User: The binder covers a helix and neighbouring loops on the surface of a Nudix hydrolase domain-containing protein.

The target sequence is MSDSPHQLIADVAQVLLRTNGAALCVRCALDAALAPGQLTVVGGHLEVGEPLDHAARREAMEEVGVLITAEQQEFCGLIHHHDSDGGLDRITAVFVAQSWTGEPYNAEPHKHEGLFWVPMERPSPDCHPYTATIFHMLTHGPSYRAINWPAGGAR

The starting binder is MSEELKALAELKKAFRKLKEKIKKGAGPEDLEEIEKLRERLMEFVKEYLDSDNEEIRELLKEVVLVQNEVVELYDKKSEKERRRRR

Here is the predicted structure of the unmutated complex.
Amino acid sequence: MSDSPHQLIADVAQVLLRTNGAALCVRCALDAALAPGQLTVVGGHLEVGEPLDHAARREAMEEVGVLITAEQQEFCGLIHHHDSDGGLDRITAVFVAQSWTGEPYNAEPHKHEGLFWVPMERPSPDCHPYTATIFHMLTHGPSYRAINWPAGGAR
Amino acid sequence: MSEELKALAELKKAFRKLKEKIKKGAGPEDLEEIEKLRERLMEFVKEYLDSDNEEIRELLKEVVLVQNEVVELYDKKSEKERRRRR
Repeated sequence: MSDSPHQLIADVAQVLLRTNGAALCVRCALDAALAPGQLTVVGGHLEVGEPLDHAARREAMEEVGVLITAEQQEFCGLIHHHDSDGGLDRITAVFVAQSWTGEPYNAEPHKHEGLFWVPMERPSPDCHPYTATIFHMLTHGPSYRAINWPAGGAR
Repeated sequence: MSEELKALAELKKAFRKLKEKIKKGAGPEDLEEIEKLRERLMEFVKEYLDSDNEEIRELLKEVVLVQNEVVELYDKKSEKERRRRR
């Protein structure tokens, strides 16, 4: 075992939530490396030197063209995902906004096939499992979820 | 006016100019220009989203709103053009 510190990938998710309980999803392109053809929430990787909350709001502008301020954003929780294929484990920081500047549109048409408003209480069957996990977290909690860990794995 | 405000104001003006062009008719070159202007907008977003300068934050919101107007108009104009050709 290496003596180096344990490393993991940090991602963000930015949920845009309407008062009727529907959350904004993007449909990943069919040729996507991750989640092909499935619905995901806005999200992505941090950039160098970028805090999690800034990254989530930047991703919303990149993917769906809306501006979210710090005052409009709330932290919801963390998802800690185990990579059973031997890659790095992942933490996703989940944020939500209920107001923004602009109207969402498909700002990355090469990556996404379109936008869809999905009721969180009844997710579409084509939602990616992480999308369904995020929706459950927002509607029922808890604010921490460990996913895909082997039985008896450490926490 | 700071250099950042001047650059944002120029970007807003560029979106307005594109909007006026699209009112006269939409073509594939307009989508290319929207993408070019959006790339410039993302440069400002990455650096100034949490700026302490209220004028920069407010102008950034104004640019985003004009961008939305351009995209909406382009979509409406390009959809009507496709219907006429069918």

What lies in that patch?

Advisor: The target's helix offers H54, R57, R58, M61 and E62, while its loops add E47, L67, T101, G102, E103 and Y105. The binder meets them with its second and third helices and the connecting loop. All structures and binding effects here come from computation, with no laboratory measurement behind them.

User: Binder R38, in helix 2, hydrogen-bonds to the target's E62 backbone. In helix 3, L60 touches target L67, and V64 touches target M61, L67 and T101. Are R38->S, L60->I and V64->N together likely to strengthen binding?

Advisor: No, they probably weaken it greatly, and no reliable pose emerges. Serine may lack the reach, and asparagine may suit a greasy patch poorly. The starting binder remains the parent sequence.

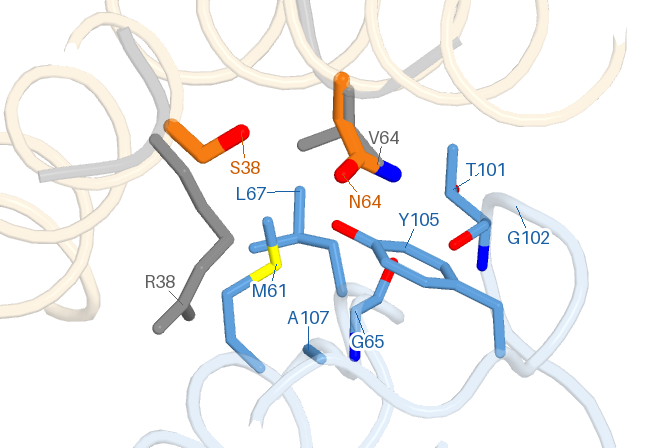
V64->N and R38->S, overlaid on the earlier pose near target M61, L67 and Y105, with old side chains gray, new ones orange and target residues blue. Here and below, any dashes link polar atoms that lie close in one sampled model; the text goes by what most predictions agree on, which may be fewer bonds.

User: Binder M42 rests on target M61 and E62, V71 rests on target Y105, and L59 has no steady partner. Is M42->A, L59->A and V71->A a predicted improvement or regression?

Advisor: A regression. A42 only grazes target M61, and A71 loses Y105, so reduced hydrophobic cover may be responsible.

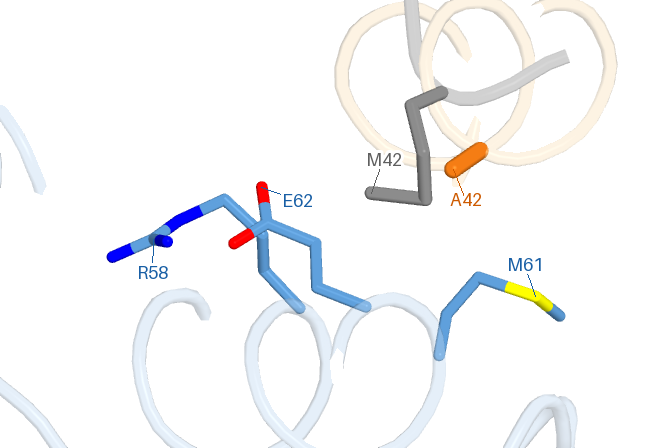
M42->A beside target R58, M61 and E62.

User: Binder loop residue L49 lies against target H54, R57 and L67. Can L49->I, with V64->A and V71->L, out-bind the parent sequence?

Advisor: No, it is predicted to fall far short. I49 and L71 keep their partners, but A64 reaches only target M61, and binder N68 loses its hold on target G102 and E103. Alanine plausibly underfills the site.

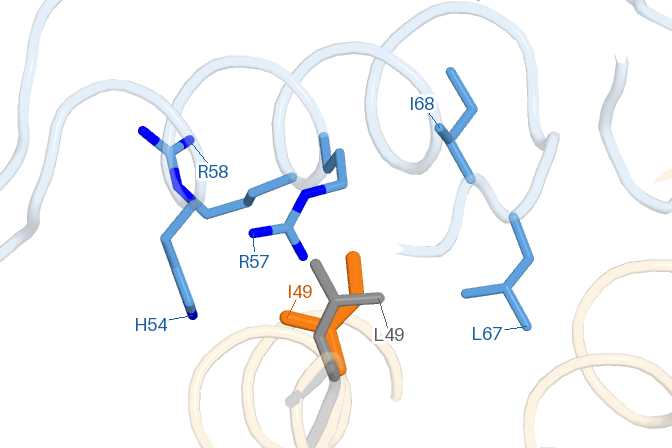
L49->I near target H54, R57 and L67.

User: Binder V45, in helix 2, touches target M61. Are M42->I, V45->I and V64->I likely to strengthen binding?

Advisor: No, they probably weaken it greatly. I45 and I64 keep their partners, but I42 and binder L41 both lose target M61. Stiff, branched isoleucines may fit poorly around that methionine.

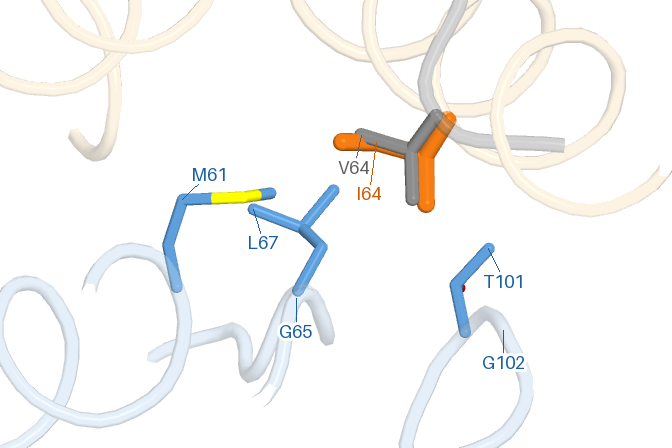
V64->I near target M61, L67 and T101.

User: Binder N68 touches target G102 and hydrogen-bonds to the E103 backbone. Is N68->L, with L49->F and L60->R, a predicted improvement or regression?

Advisor: A large regression, with no dependable placement. Leucine's side chain cannot hydrogen-bond, and arginine brings charge to target L67. Either could contribute.

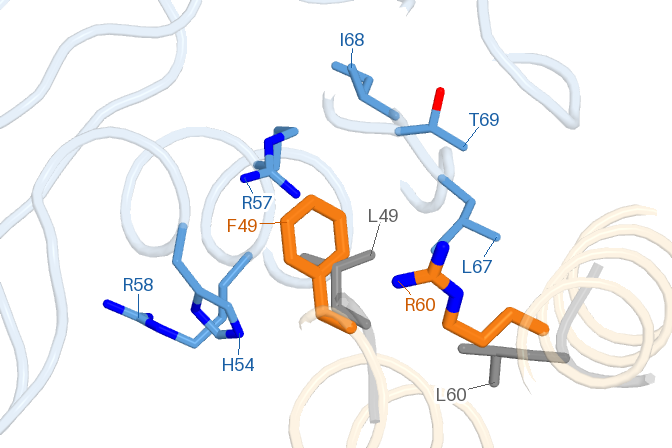
L49->F and L60->R, overlaid on the earlier pose near target H54, R57 and L67.

User: Binder loop residue D52 has no steady target contact. Can D52->E out-bind the parent sequence?

Advisor: No, the prediction is a tie. E52 keeps the charge and likewise finds no partner, so D52 stays.

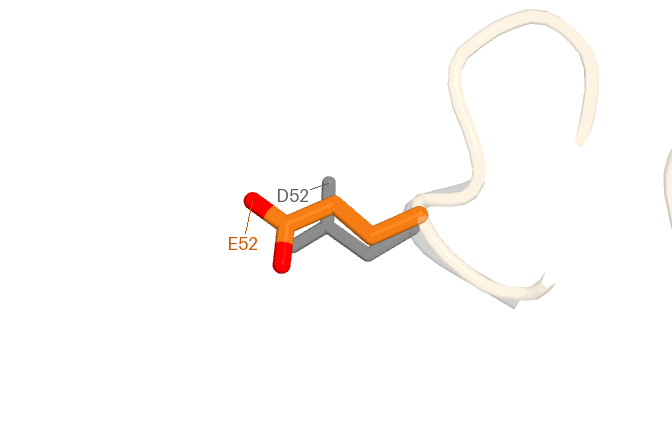
D52->E, with no target residue near enough to draw.

User: Binder K61 touches target L67 and T101, and binder L65 also touches T101. Are L60->E, K61->Y and L65->D likely to strengthen binding?

Advisor: No, they probably weaken it severely, and the pose is uncertain. Replacing two contacting leucines with acids may be costly, since charged groups resist leaving water.

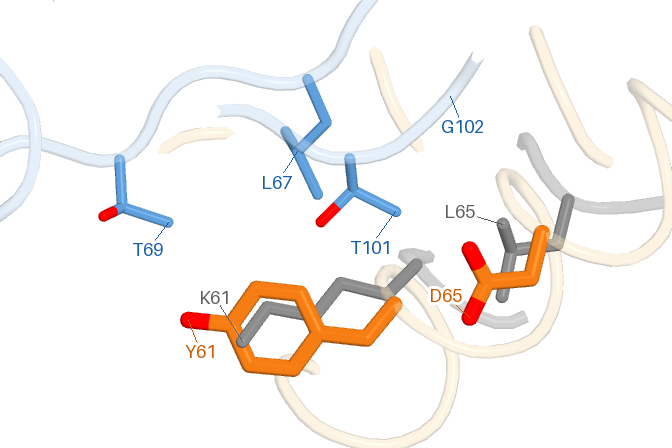
K61->Y and L65->D near target L67, T101 and G102.

User: Binder R38 still bonds to the target's E62 backbone. Is R38->H alone a predicted improvement or regression?

Advisor: An improvement, and it becomes the parent sequence. H38 hydrogen-bonds to the backbones of target M61 and E62 and rests against M61 and A107. A compact polar ring apparently fits well here, although binder L41 loses target M61 and V64 loses target L67.

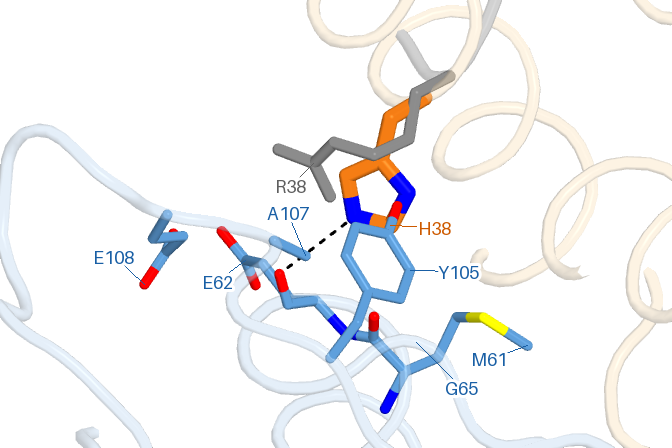
R38->H near target M61, E62 and A107.

User: Binder K6, in helix 1, has no steady contact, L49 meets target H54, R57 and L67, and N68 meets target G102 and E103. Can K6->R, L49->M and N68->S out-bind the new parent sequence?

Advisor: Yes, it is predicted to, and all three carry forward. M49 adds target R58, while S68 keeps the backbone bond and nestles against G102 and E103. R6 has no steady partner. Binder H38 gains a bond to target Y105, and L41 and V64 recover their lost contacts. Flexible methionine and small serine may fit more closely, but their effects cannot be separated.

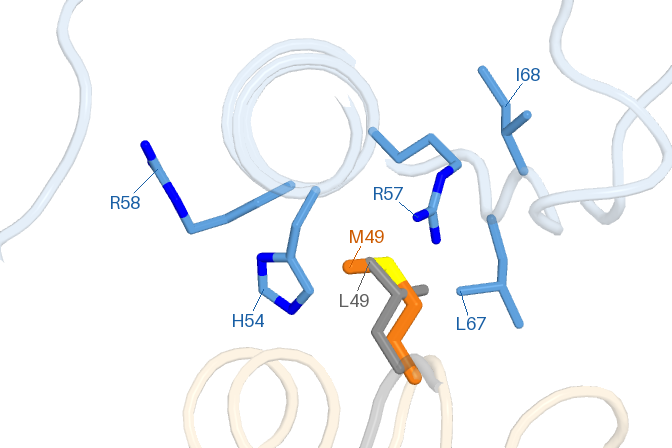
L49->M among target H54, R57, R58 and L67.

User: Binder H38 now bonds to target M61, E62 and Y105, with M42 and V45 also on M61. Are H38->F, M42->A and V45->A likely to strengthen binding?

Advisor: No, they are probably neutral, and none is kept. F38 lies against target M61, E62, G65, Y105 and A107. A42 makes only glancing contact, while A45 still reaches M61. Broader ring packing may offset the lost hydrogen bonds.

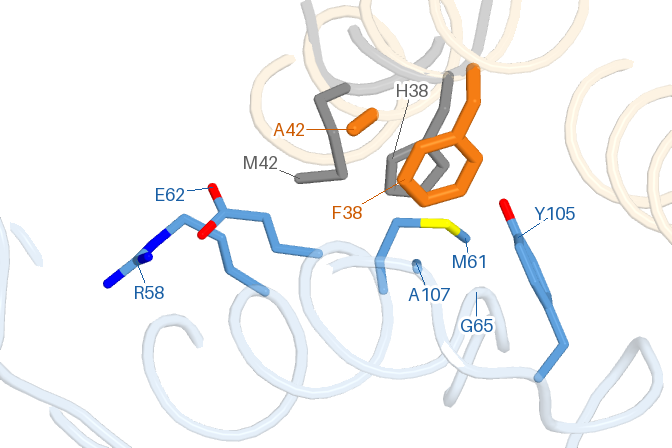
H38->F and M42->A near target M61, E62 and Y105.

User: Is V45->A alone, trimming that contact with target M61, a predicted improvement or regression?

Advisor: Neither; it performs on par, and valine stays. A45 still touches M61, though binder H38 and L41 stop packing there. The extra bulk of valine seems dispensable.

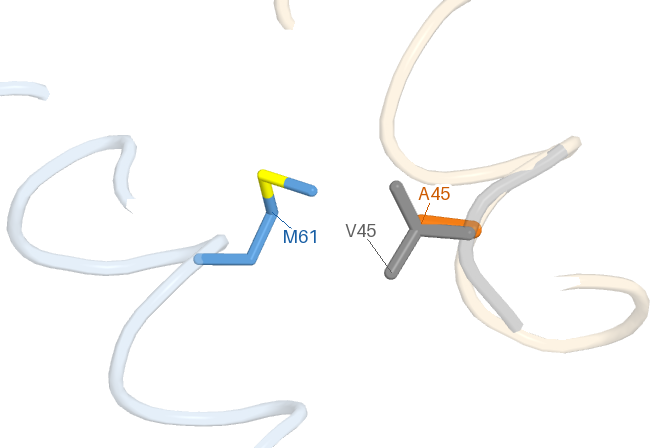
V45->A beside target M61.

User: Binder H38 and L41 both touch target M61, and L60 touches target L67. Can H38->W, L41->F and L60->M out-bind the parent sequence?

Advisor: No, it is expected to fall far short. W38 meets target M61 and G65 without histidine's hydrogen bonds, F41 stays on M61, and M60 scarcely reaches L67. Two enlarged rings may crowd the site.

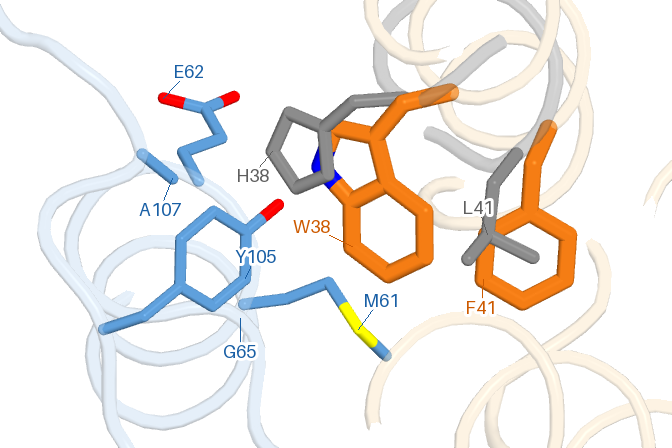
H38->W and L41->F near target M61, G65 and Y105.

User: Binder D50 forms a salt bridge with target R57, and Q67 packs against and hydrogen-bonds to target Y105. Are D50->N, L60->I and Q67->L likely to strengthen binding?

Advisor: No, they are probably neutral, and none is kept. N50 hydrogen-bonds to target H54 and R57, perhaps compensating for the salt bridge. I60 keeps target L67, and the new leucine still rests on Y105. This suggests L60->I was not the main problem in the first variant.

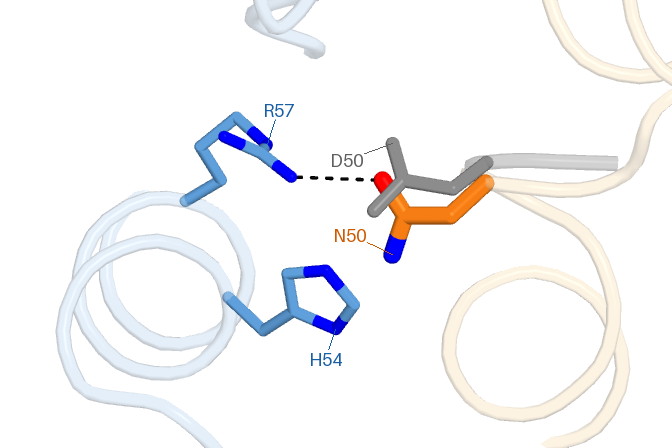
D50->N beside target H54 and R57.

User: Binder V64 spans target M61, L67 and T101, Q67 holds target Y105, and S68 holds target G102 and E103. Is V64->L, Q67->E and S68->G a predicted improvement or regression?

Advisor: A large regression, and the binder shifts. E67 keeps target Y105, but L64 loses T101, G68 only brushes Y105, and binder H38 lets go of target M61. The reshaped side chain at 64 and glycine's flexibility may unsettle helix 3.

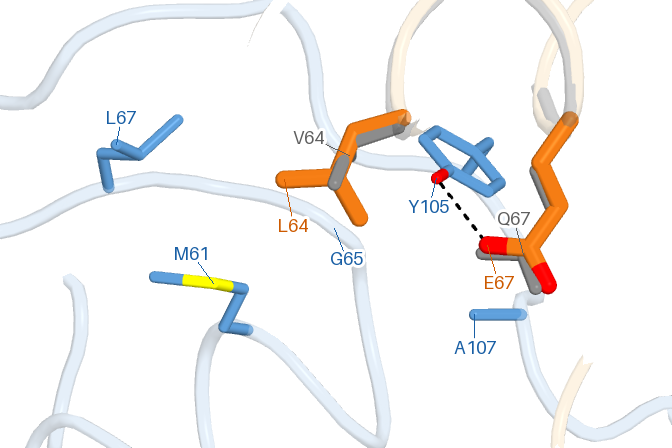
V64->L and Q67->E near target M61, L67 and Y105, with the old binder overlaid on the new pose.

User: Can Q67->D alone, at that same contact with target Y105, out-bind the parent sequence?

Advisor: No, it is predicted to tie, so glutamine stays. D67 preserves both the bond and the packing, suggesting that an acid is tolerated here.

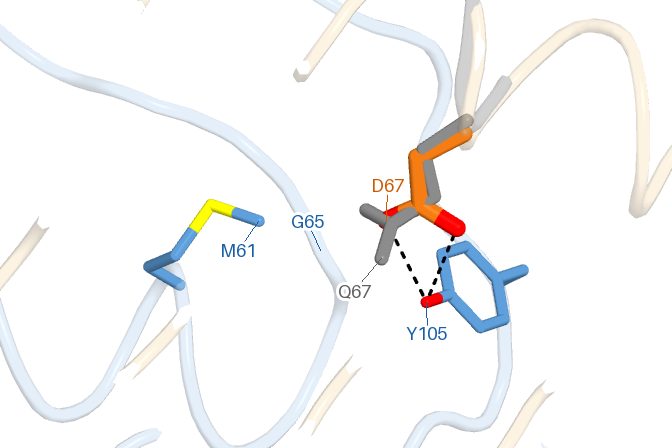
Q67->D beside target Y105.

User: Binder M49 contacts target H54, R57, R58 and L67, D50 pairs with R57, and V71 touches Y105. Are M49->Q, D50->E and V71->W likely to strengthen binding?

Advisor: No, they probably weaken it greatly. E50 keeps the salt bridge and W71 reaches target Y105 and A107, but Q49 retains only L67. Losing methionine's nonpolar packing is one plausible cause.

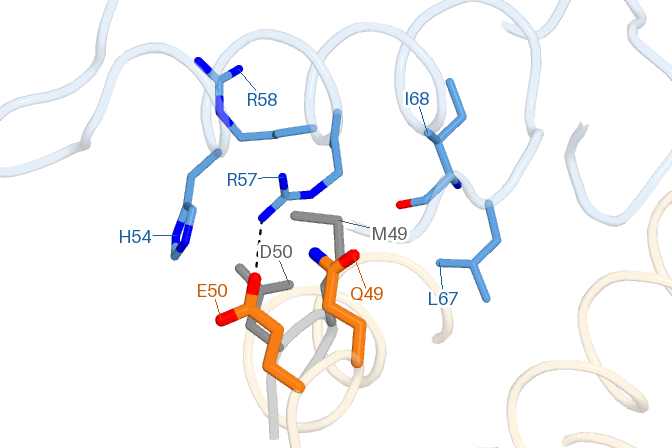
M49->Q and D50->E near target H54, R57 and L67.

User: Which design is best overall?

Advisor: The one carrying K6->R, R38->H, L49->M and N68->S. It has a confidently modelled interface and is predicted to bind far better than the start.

Its sequence is MSEELRALAELKKAFRKLKEKIKKGAGPEDLEEIEKLHERLMEFVKEYMDSDNEEIRELLKEVVLVQSEVVELYDKKSEKERRRRR

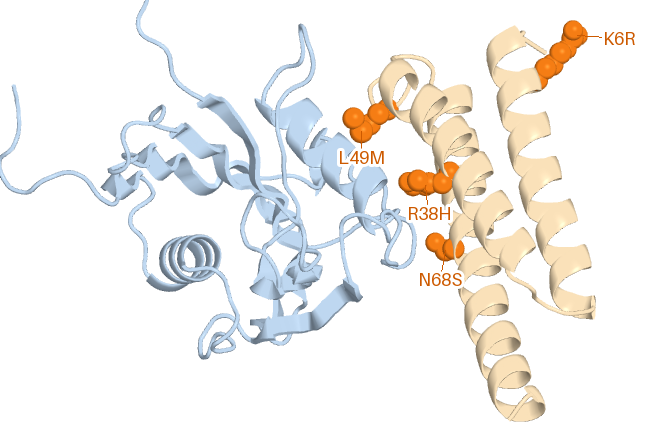
The final complex, with the target pale blue, the binder pale orange and changed side chains as orange spheres.

User: What does this target want from a binder?

Advisor: The predictions favor nonpolar cover over target M61 and L67, bordered by hydrogen bonds. Histidine at binder position 38, reaching the target's M61 and E62 backbones, is the only gain isolated to one substitution. Methionine at 49, across target H54, R57, R58 and L67, and serine at 68, against target G102 and E103, are favored in combination.

They also favor keeping binder V64, since every variant replacing it fares far worse, though always with other changes. Leucine or isoleucine suits binder position 60, aspartate or asparagine suits 50, and V71 helps cover target Y105. Binder positions 45 and 67 are more forgiving. The combinations to avoid include charges at binder 60 and 65, paired bulky rings at 38 and 41, and those that remove the polar side chain at 68 or the nonpolar one at 49.